# Antibody variants against a DUF5082 protein

The target was a DUF5082 domain-containing protein from Bacillaceae.

Target sequence: MTRAHLQQQYNSMHQQVLSCQAESRSLEEQLEFVREKKEELKSLKNDFKTNKQDATLVDLSISIMQWRGSNYGLYHDEYIRDLVNDKYAKLINDIDHNLDALVTEERRLENKLLDNQGLIGRLRQGLNWITSEIEKLAN

Starting antibody Fv, numbered sequentially along each chain: VH: EVKLVESGGGLVQPGGSLTLSCATSGFSFEYHVMYWVRQTPEKRLEWVAYIQEFENEKYYSDAVKGRFTISRDNAKNTLFLQMSRLKSEDTAVYYCAREFNFAMDYWGQGTSVTVSS VL: DVVMTQTPLSLPVSLGDQASISCRSSQSLLQSDGETYLHWYLQKPGQSPKLLIYKVSNRASGVPDRFSGSGSGTDFTLKISRVEAEDLGVYFCSQTNVNYLTTFGGGTKLEIK

Predicted structure:
């Protein structure tokens, strides 16, 4: 093992460490973004659950006011209630689908980050060994 | 023989600044990750910062982030810690240390920093 | 942050006794590279800390074989088979992750009865 050979091994592994560190920073940013969006969707889902209950109460309130002037209120109440339930169910299903996708992406990013950190650890132990060998030859 | 010698400590008022130095010899300094660690008056050890070989990356504890800057001069085999906006909580003996297997195998003798009004 | 808890805080011994110092972490120290970066240091009176044990059980250069380290996960132990006067001082455990983020235990003072 010559000094020149050890230096080439060092340079190769050192570049891999730098590349892995840059990737780790990118993965951490992506993971933070996914987590933020996951929490935003959870909050939105809760808001829609509250708004569905409130929308039903508003719809009944509107029907009471319209009842003063027409029989349209009875037919309108049934139609509005059915439409709200259908749109609400579809919206909640779409939100749950997106939440499942975000949870899946979160797990994927977490696993890639762990793999990358493991590689960084192994590469850095190799660099420590090569540095020690270079220092022996300098003496 | 691996040798590390810290200097630059002293008495400073709150809000003041100091720069610590760590002169090294006996090893290939530029190839090594280096640490700053401090020991409080209560004798607890606290990691302060580290710097990778060739100044590739620098990291700081939350207690000092934004106030302290770690740096190195590889031509002079010297490690630095620039400290600003010092607080009483920064009162400690400051050590430089060399990385080995993610541990600290050689420590200097330390330099004392006192932040007092 | 990973919290490191050492027990006991003070350990009085007679020369020649066996001593045992415990270090517990708030979370597993097993890293994704398969290693555990749990280290032990001794600070003798009036001196800076010195590395004793690295990566759980590996003795640093020049450390006598009466020192041994063991453990895994969250529980770690430093043992001294026969305490000598030169072993007196404060023992610190530490953990470092692959990003070089280090935390230390609070220390255990080994002293003569």
């Amino acid at each position: 093992m010559t000094r020149a050979h050890l230096q080439q091994q060092y340079n190769s592994m050192h570049q891999q460490v730098l590349s892995c560190q840059a990737e780790s920073r990118s993965l951490e940013e992506q993971l933070e973004f996914v987590r933020e969006k996951k929490e935003e969707l959870k909050s939105l889902k809760n808001d829609f659950k509250t708004n569905k209950q409130d929308a039903t109460l508003v719809d009944l309130s509107i029907s009471i006011m319209q009842w003063r002037g027409s029989n349209y209120g009875l037919y309108h109440d049934e139609y509005i209630r059915d439409l709200v339930n259908d749109k609400y169910a579809k919206l909640i299903n779409d939100i749950d689908h997106n939440l499942d996708a975000l949870v899946t992406e979160e797990r994927r990013l977490e696993n890639k980050l762990l793999d990358n950190q493991g590689l960084i650890g192994r590469l850095r132990q190799g660099l420590n060994w090569i540095t020690s060998e270079i220092e022996k030859l300098a003496n | 023989e691996v040798k590390l010698v810290e200097s630059g400590g002293g008495l400073v008022q709150p809000g003041g600044s100091l720069t610590l130095s760590c002169a090294t010899s006996g090893f290939s300094f530029e190839y090594h990750v280096m640490y700053w660690v401090r020991q409080t008056p209560e004798k607890r050890l606290e990691w302060v910062a580290y710097i990778q070989e060739f100044e590739n990356e620098k990291y700081y504890s939350d207690a000092v982030k934004g106030r302290f800057t770690i740096s190195r001069d590889n031509a002079k085999n010297t490690l630095f810690l620039q400290m600003s906006r010092l607080k009483s909580e920064d009162t400690a003996v400051y050590y430089c240390a060399r990385e080995f297997n993610f541990a600290m195998d050689y420590w200097g003798q330390g330099t004392s920093v006192t932040v007092s009004s | 942050d990973v919290v490191m808890t050492q027990t006991p805080l003070s350990l009085p011994v007679s020369l020649g006794d066996q001593a045992s110092i415990s270090c517990r972490s708030s979370q597993s120290l097993l890293q994704s590279d398969g290693e555990t970066y749990l280290h032990w240091y001794l600070q003798k009176p009036g001196q800076s800390p010195k590395l004793l044990i690295y990566k759980v059980s590996n003795r640093a250069s020049g450390v006598p074989d009466r020192f041994s380290g063991s453990g895994s996960g969250t529980d770690f132990t430093l043992k001294i088979s026969r305490v000598e006067a030169e072993d007196l001082g404060v023992y610190f455990c530490s953990q470092t992750n692959v990003n070089y983020l280090t935390t230390f235990g609070g220390g255990t003072k080994l002293e003569i009865k």

Every structure described here, and every gain, loss or lack of change, is a computational estimate rather than a measurement.

(1) With heavy F27L/E53I/F102L, predicted affinity fell sharply from the baseline, the starting design. Heavy E53 had hydrogen-bonded to target H14 and formed a salt bridge with R124, neither of which isoleucine can do. Heavy F102 had packed against target R124, while heavy F27 only grazed target E135. The variant could not be placed reliably, leaving its contacts unknown.

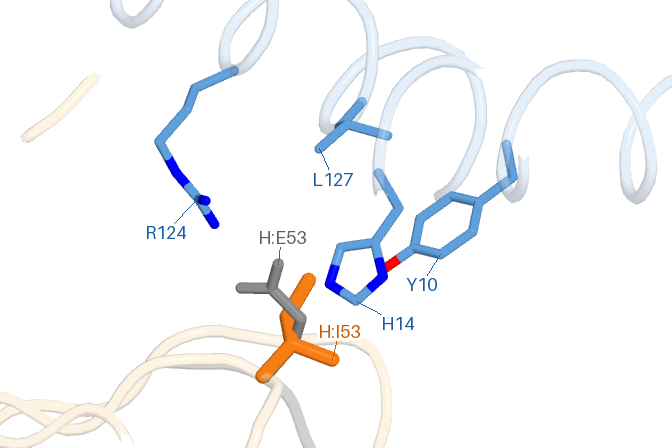
Heavy E53I, overlaid on the baseline pose near target Y10, H14, R124 and L127, with the old side chain gray, the new one orange and target residues blue. Throughout, dashed lines are the polar contacts of just the one model drawn; some don't hold up in repeat predictions, and the text doesn't count them.

(2) Heavy E57A and light Y37M were together predicted to be very harmful. The edits removed the carboxylate that paired with target R25 and the hydroxyl that bonded to target Q125. Either loss could explain why no dependable binding mode emerged.

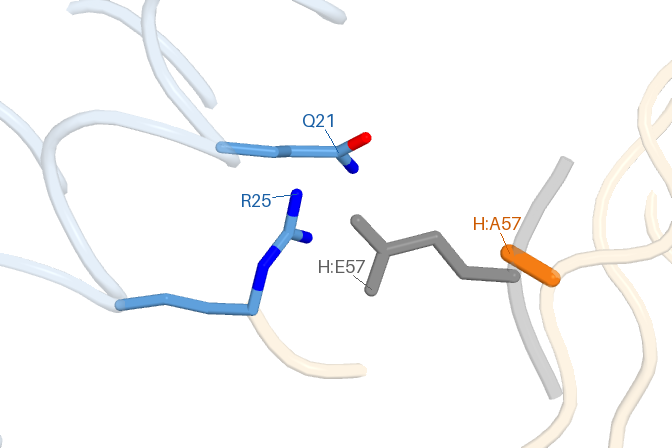
Heavy E57A on the baseline pose, near target Q21 and R25.

(3) Heavy E99R/F102L with light D33R lowered predicted affinity steeply. Heavy E99 had hydrogen-bonded to target N128, heavy F102 had rested on target R124, and light D33 had lain against target G118 and G121. The new pose was uncertain, but two added arginines may have been unwelcome near target R122 and R124.

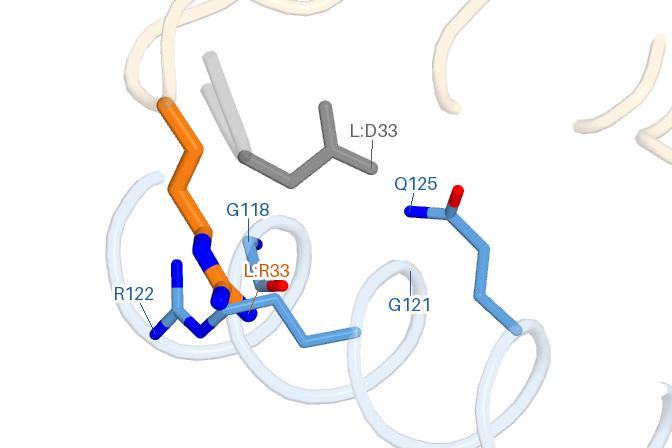
Light D33R on the baseline pose, near target G118, G121, R122 and Q125.

(4) Heavy E53Q/F54I/F102E was predicted to be strongly deleterious. Glutamine could still hydrogen-bond but lacked the charge for the salt bridge to target R124. Also gone were the rings of heavy F54, which had packed on target Y10 and H14, and of heavy F102. No trustworthy complex was available to separate these effects.

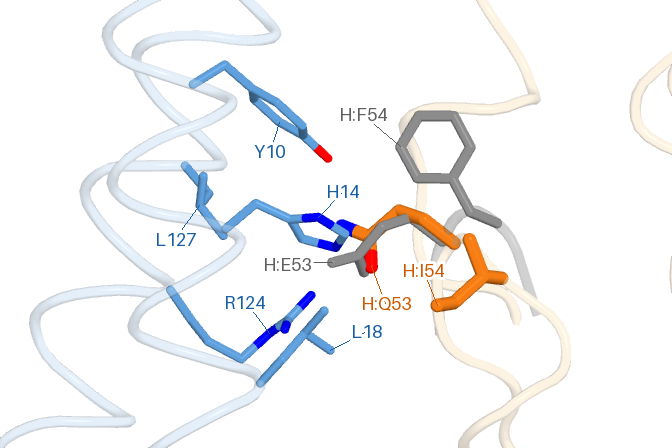
Heavy E53Q/F54I on the baseline pose, near target Y10, H14, L18, R124 and L127.

(5) Predicted affinity dropped far below the baseline for heavy E53M/F54P with light Y37H, and the pose became unreliable. Methionine could not reproduce the polar bonds of heavy E53, and proline replaced an aromatic contact while constraining the CDR-H2 backbone. The shorter light H37 may not have reached target Q125.

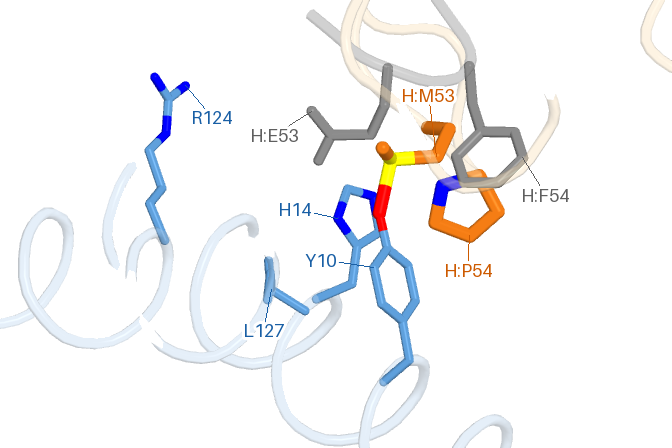
Heavy E53M/F54P near target Y10, H14, R124 and L127.

(6) Heavy F27L/N101I with light Y100W was predicted to be highly harmful. The two heavy residues had made only marginal contact, whereas light Y100 had both packed against and hydrogen-bonded to target R124. A larger ring without the hydroxyl may have fitted poorly, though the model was too uncertain to show this.

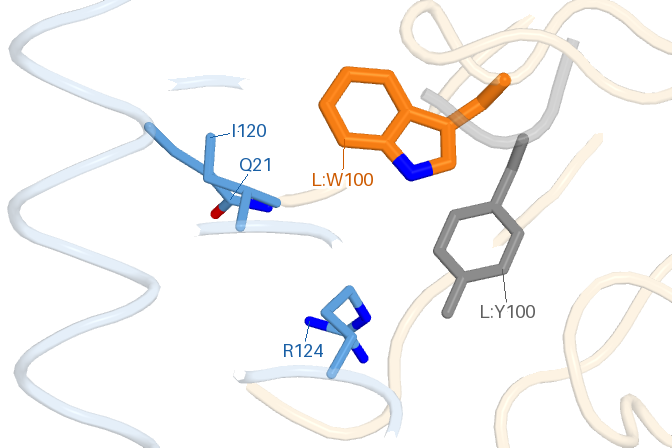
Light Y100W on the baseline pose, near target Q21, I120 and R124.

(7) Combining heavy F54M with light E35N caused a large fall in predicted affinity, with no well-defined pose. Light E35 had hardly met target Q125, so the more visible loss was the heavy F54 ring. Flexible methionine may have been a poor substitute against the flat faces of target Y10 and H14.

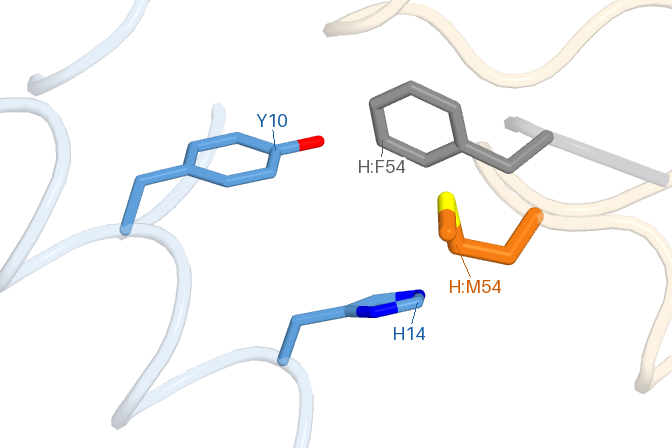
Heavy F54M near target Y10 and H14.

(8) Heavy Q52S/F102E with light Y37H was predicted to be severely deleterious. Shorter side chains put the hydrogen bonds from heavy Q52 to target Q21 and from light Y37 to target Q125 at risk. Heavy E102 offered target R124 an opposite charge in place of a ring, yet the variant found no convincing placement.

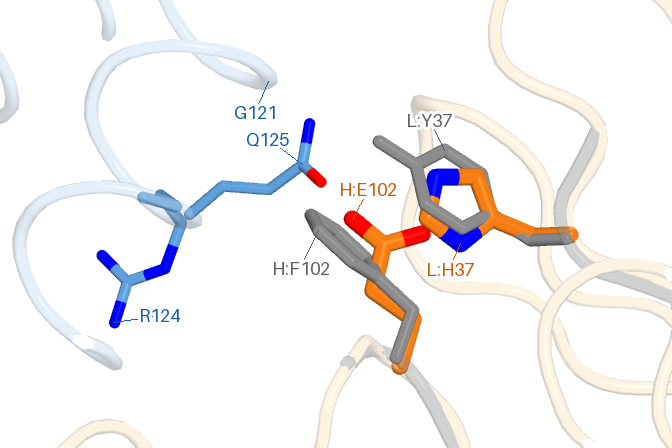
Heavy F102E and light Y37H on the baseline pose, near target G121, R124 and Q125.

(9) For heavy Y31A/E57A with light Y37W, predicted affinity fell a long way. Heavy Y31 had bonded to target Q7 and packed against Y10, T131 and I134, a span alanine could not cover. The groups that engaged target R25 and Q125 were removed as well, and the resulting pose was doubtful.

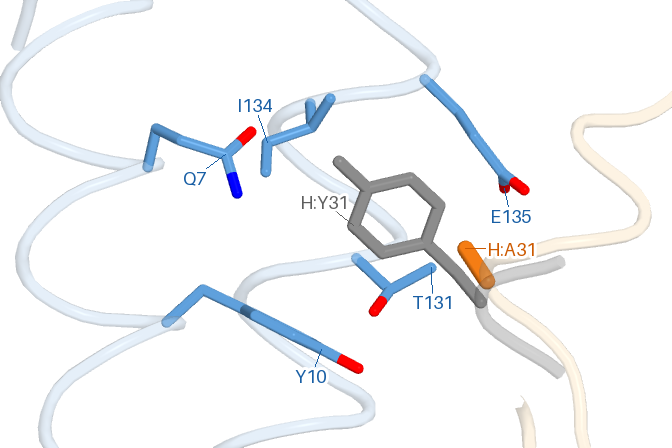
Heavy Y31A on the baseline pose, near target Q7, Y10, T131, I134 and E135.

(10) Heavy Y31F/N101I was predicted to be about neutral and was not carried forward. Heavy F31 lost the hydrogen bond to target Q7 but packed against Q7, Y10, T131 and I134, suggesting that the ring mattered more than its hydroxyl. Heavy I101 turned glancing contacts with target Q125 and N128 into packing, with a backbone hydrogen bond to N128. Its tolerance here pointed toward the other edits in variant 6 as the source of that loss.

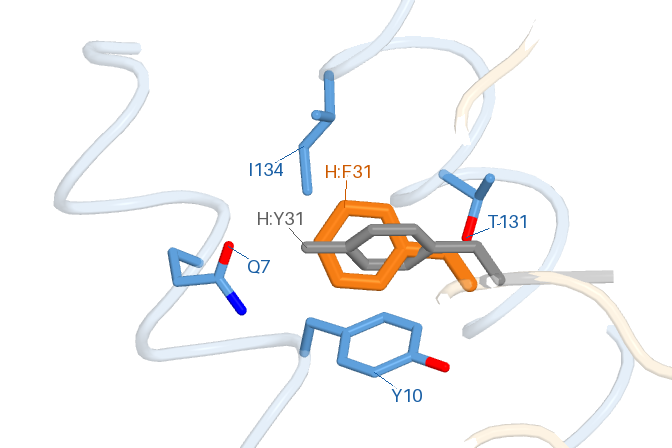
Heavy Y31F near target Q7, Y10, T131 and I134.

(11) Heavy S28N/Y31G/E53L was predicted to be very harmful. Heavy S28 had lain against target E135 and bonded to it through the backbone, which asparagine could in principle also do. The missing heavy Y31 ring and heavy E53 carboxylate were likelier causes, although no reliable structure supported that inference.

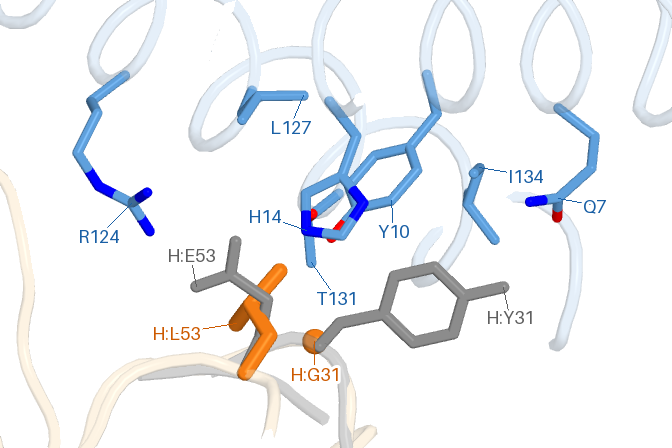
Heavy Y31G/E53L on the baseline pose, near target Q7, Y10, H14, R124, L127, T131 and I134.

(12) Heavy E53Y with light E35N sent predicted affinity down sharply and left the binding mode unresolved. Tyrosine put a bulky, neutral ring where glutamate had linked target H14 and R124. The peripheral light edit removed another negative charge and, having also appeared in variant 7, could have contributed to both losses.

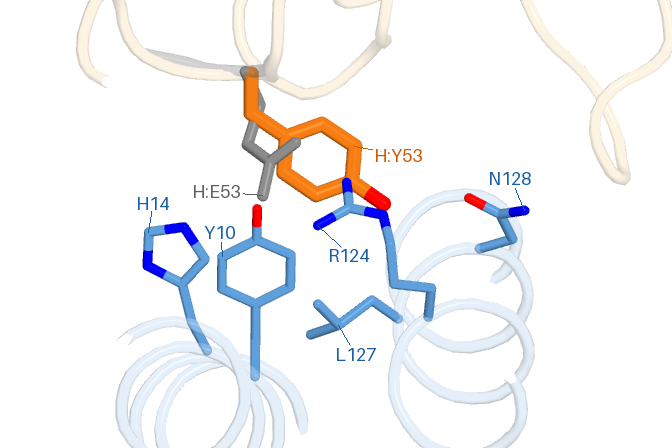
Heavy E53Y on the baseline pose, near target Y10, H14, R124, L127 and N128.

(13) Heavy V33G/F54Y was predicted to be strongly deleterious. Heavy V33 had only brushed target R124, and tyrosine kept a ring for target Y10 and H14, so the old contacts offered little explanation. With the pose uncertain, neither a crowded hydroxyl nor a loop loosened by glycine could be excluded.

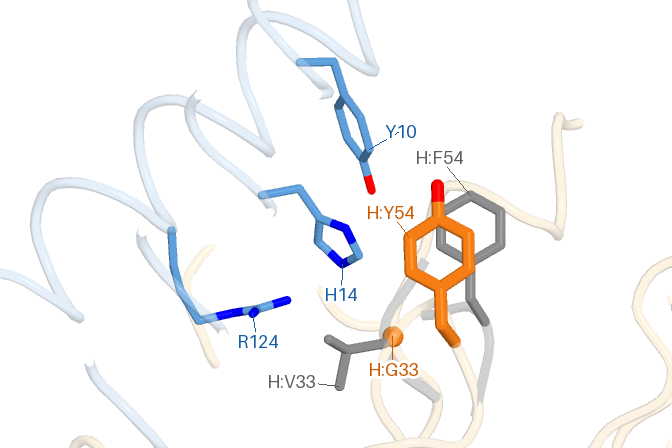
Heavy V33G/F54Y on the baseline pose, near target Y10, H14 and R124.

(14) A steep decline in predicted affinity followed heavy F102G with light E35D/V98A. All three side chains shrank. The edits probably thinned the packing of heavy F102 on target R124 and of light V98 on target Q117 and G121, but the complex could not be modelled with confidence.

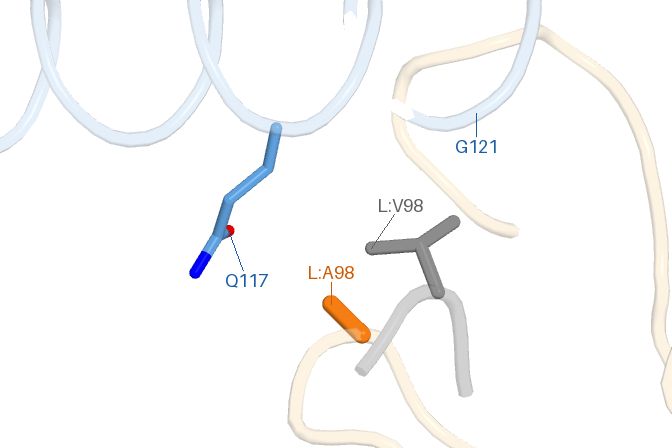
Light V98A on the baseline pose, near target Q117 and G121.

(15) With heavy F100Q and light S32A, predicted affinity rose, and the variant became the baseline. Heavy F100 had made no steady target contact, and glutamine just reached target N128. Light S32 had hydrogen-bonded to the backbone of target L114 and G118; alanine gave up those bonds, kept the packing on L114 and added Q117, suggesting that a small nonpolar group suited this spot. Light D33 also replaced light K55 as a hydrogen-bond partner of target Q125. Neither edit could be credited alone.

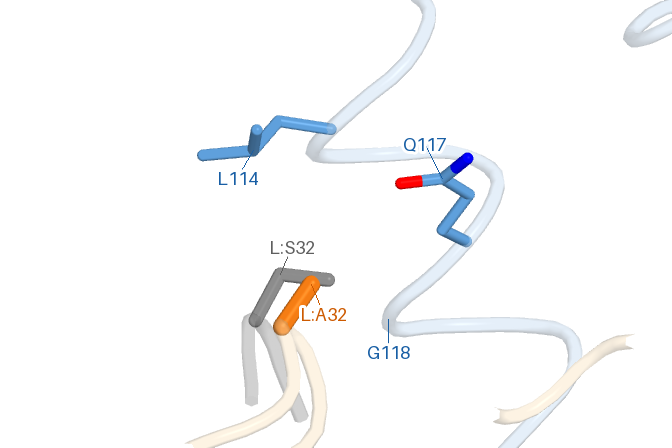
Light S32A near target L114, Q117 and G118.

(16) Heavy S28D/E55D/E99L was predicted to be highly beneficial relative to variant 15 and replaced it as the baseline. Heavy D28 formed a salt bridge with target R3, whereas serine had contacted target E135. Heavy position 55 made no steady contact before or after, and heavy L99 lost the faint contact that glutamate still had with target N128. Heavy Y31 and E53 engaged the target more closely around Q7 and Y10, while heavy Y31 and H32 lost packing around target T131 and I134. The new charge pair plausibly helped, although no variant isolated it.

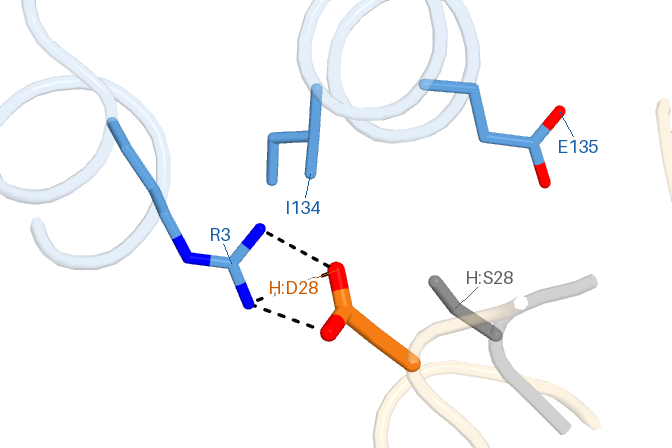
Heavy S28D near target R3, I134 and E135.

(17) Heavy F54R with light Y100D was predicted to be very harmful relative to variant 16. Charged groups replaced two rings: heavy F54 had packed on target Y10 and H14, and light Y100 had packed on target R124 while now bonding to N128. No credible pose remained, suggesting that charge did not make up for the lost packing.

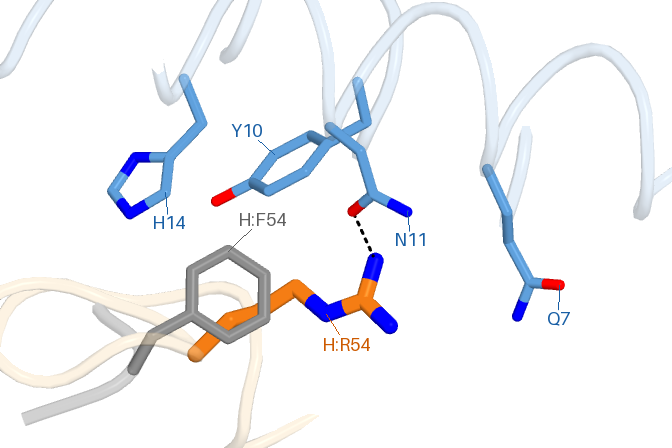
Heavy F54R near target Q7, Y10, N11 and H14.

Variant 16 was the best overall, with a confidently modelled interface and predicted affinity far above the start. It carried heavy S28D/E55D/E99L/F100Q and light S32A.

Final sequence: VH: EVKLVESGGGLVQPGGSLTLSCATSGFDFEYHVMYWVRQTPEKRLEWVAYIQEFDNEKYYSDAVKGRFTISRDNAKNTLFLQMSRLKSEDTAVYYCARLQNFAMDYWGQGTSVTVSS VL: DVVMTQTPLSLPVSLGDQASISCRSSQSLLQADGETYLHWYLQKPGQSPKLLIYKVSNRASGVPDRFSGSGSGTDFTLKISRVEAEDLGVYFCSQTNVNYLTTFGGGTKLEIK

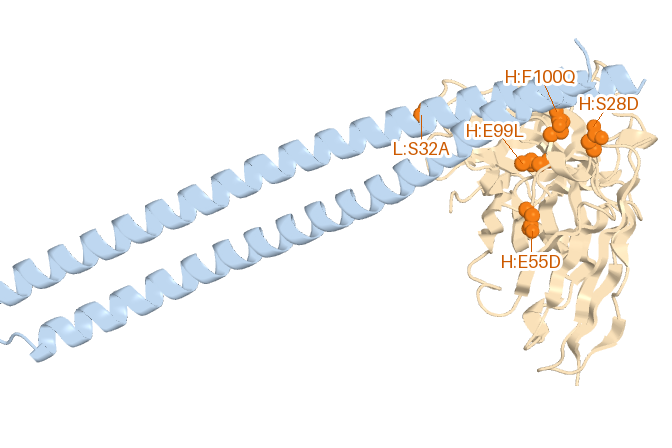
The final complex, with the target pale blue, the binder pale orange and side chains that differ from the start as orange spheres.

On this helical target, the predictions favored rings on the central patches and complementary charges at the edges. Heavy Y31 and F54 covered target Q7, Y10 and H14, while heavy F102 and light Y100 packed on target R124. Heavy D28, E57 and R98 paired with target R3, R25 and E135, respectively. Small side chains at light A32, D33 and V98 fitted the target stretch from L114 to G121.

Polar side chains completed the modelled interface. Heavy E53 ended up hydrogen-bonded to target Y10 and H14, without its original salt bridge, and heavy Q52 held target Q21. Light D33 and Y37 bonded to target Q125, and in the final model heavy Q100 bonded to target T131, S132 and the N128 backbone.

The predictions argued against removing the heavy Y31 ring or replacing heavy E53, F54, E57 or F102, or light Y37 or Y100, even with similar residues. Because every variant combined edits, these cautions apply more firmly to the combinations tried than to any single position.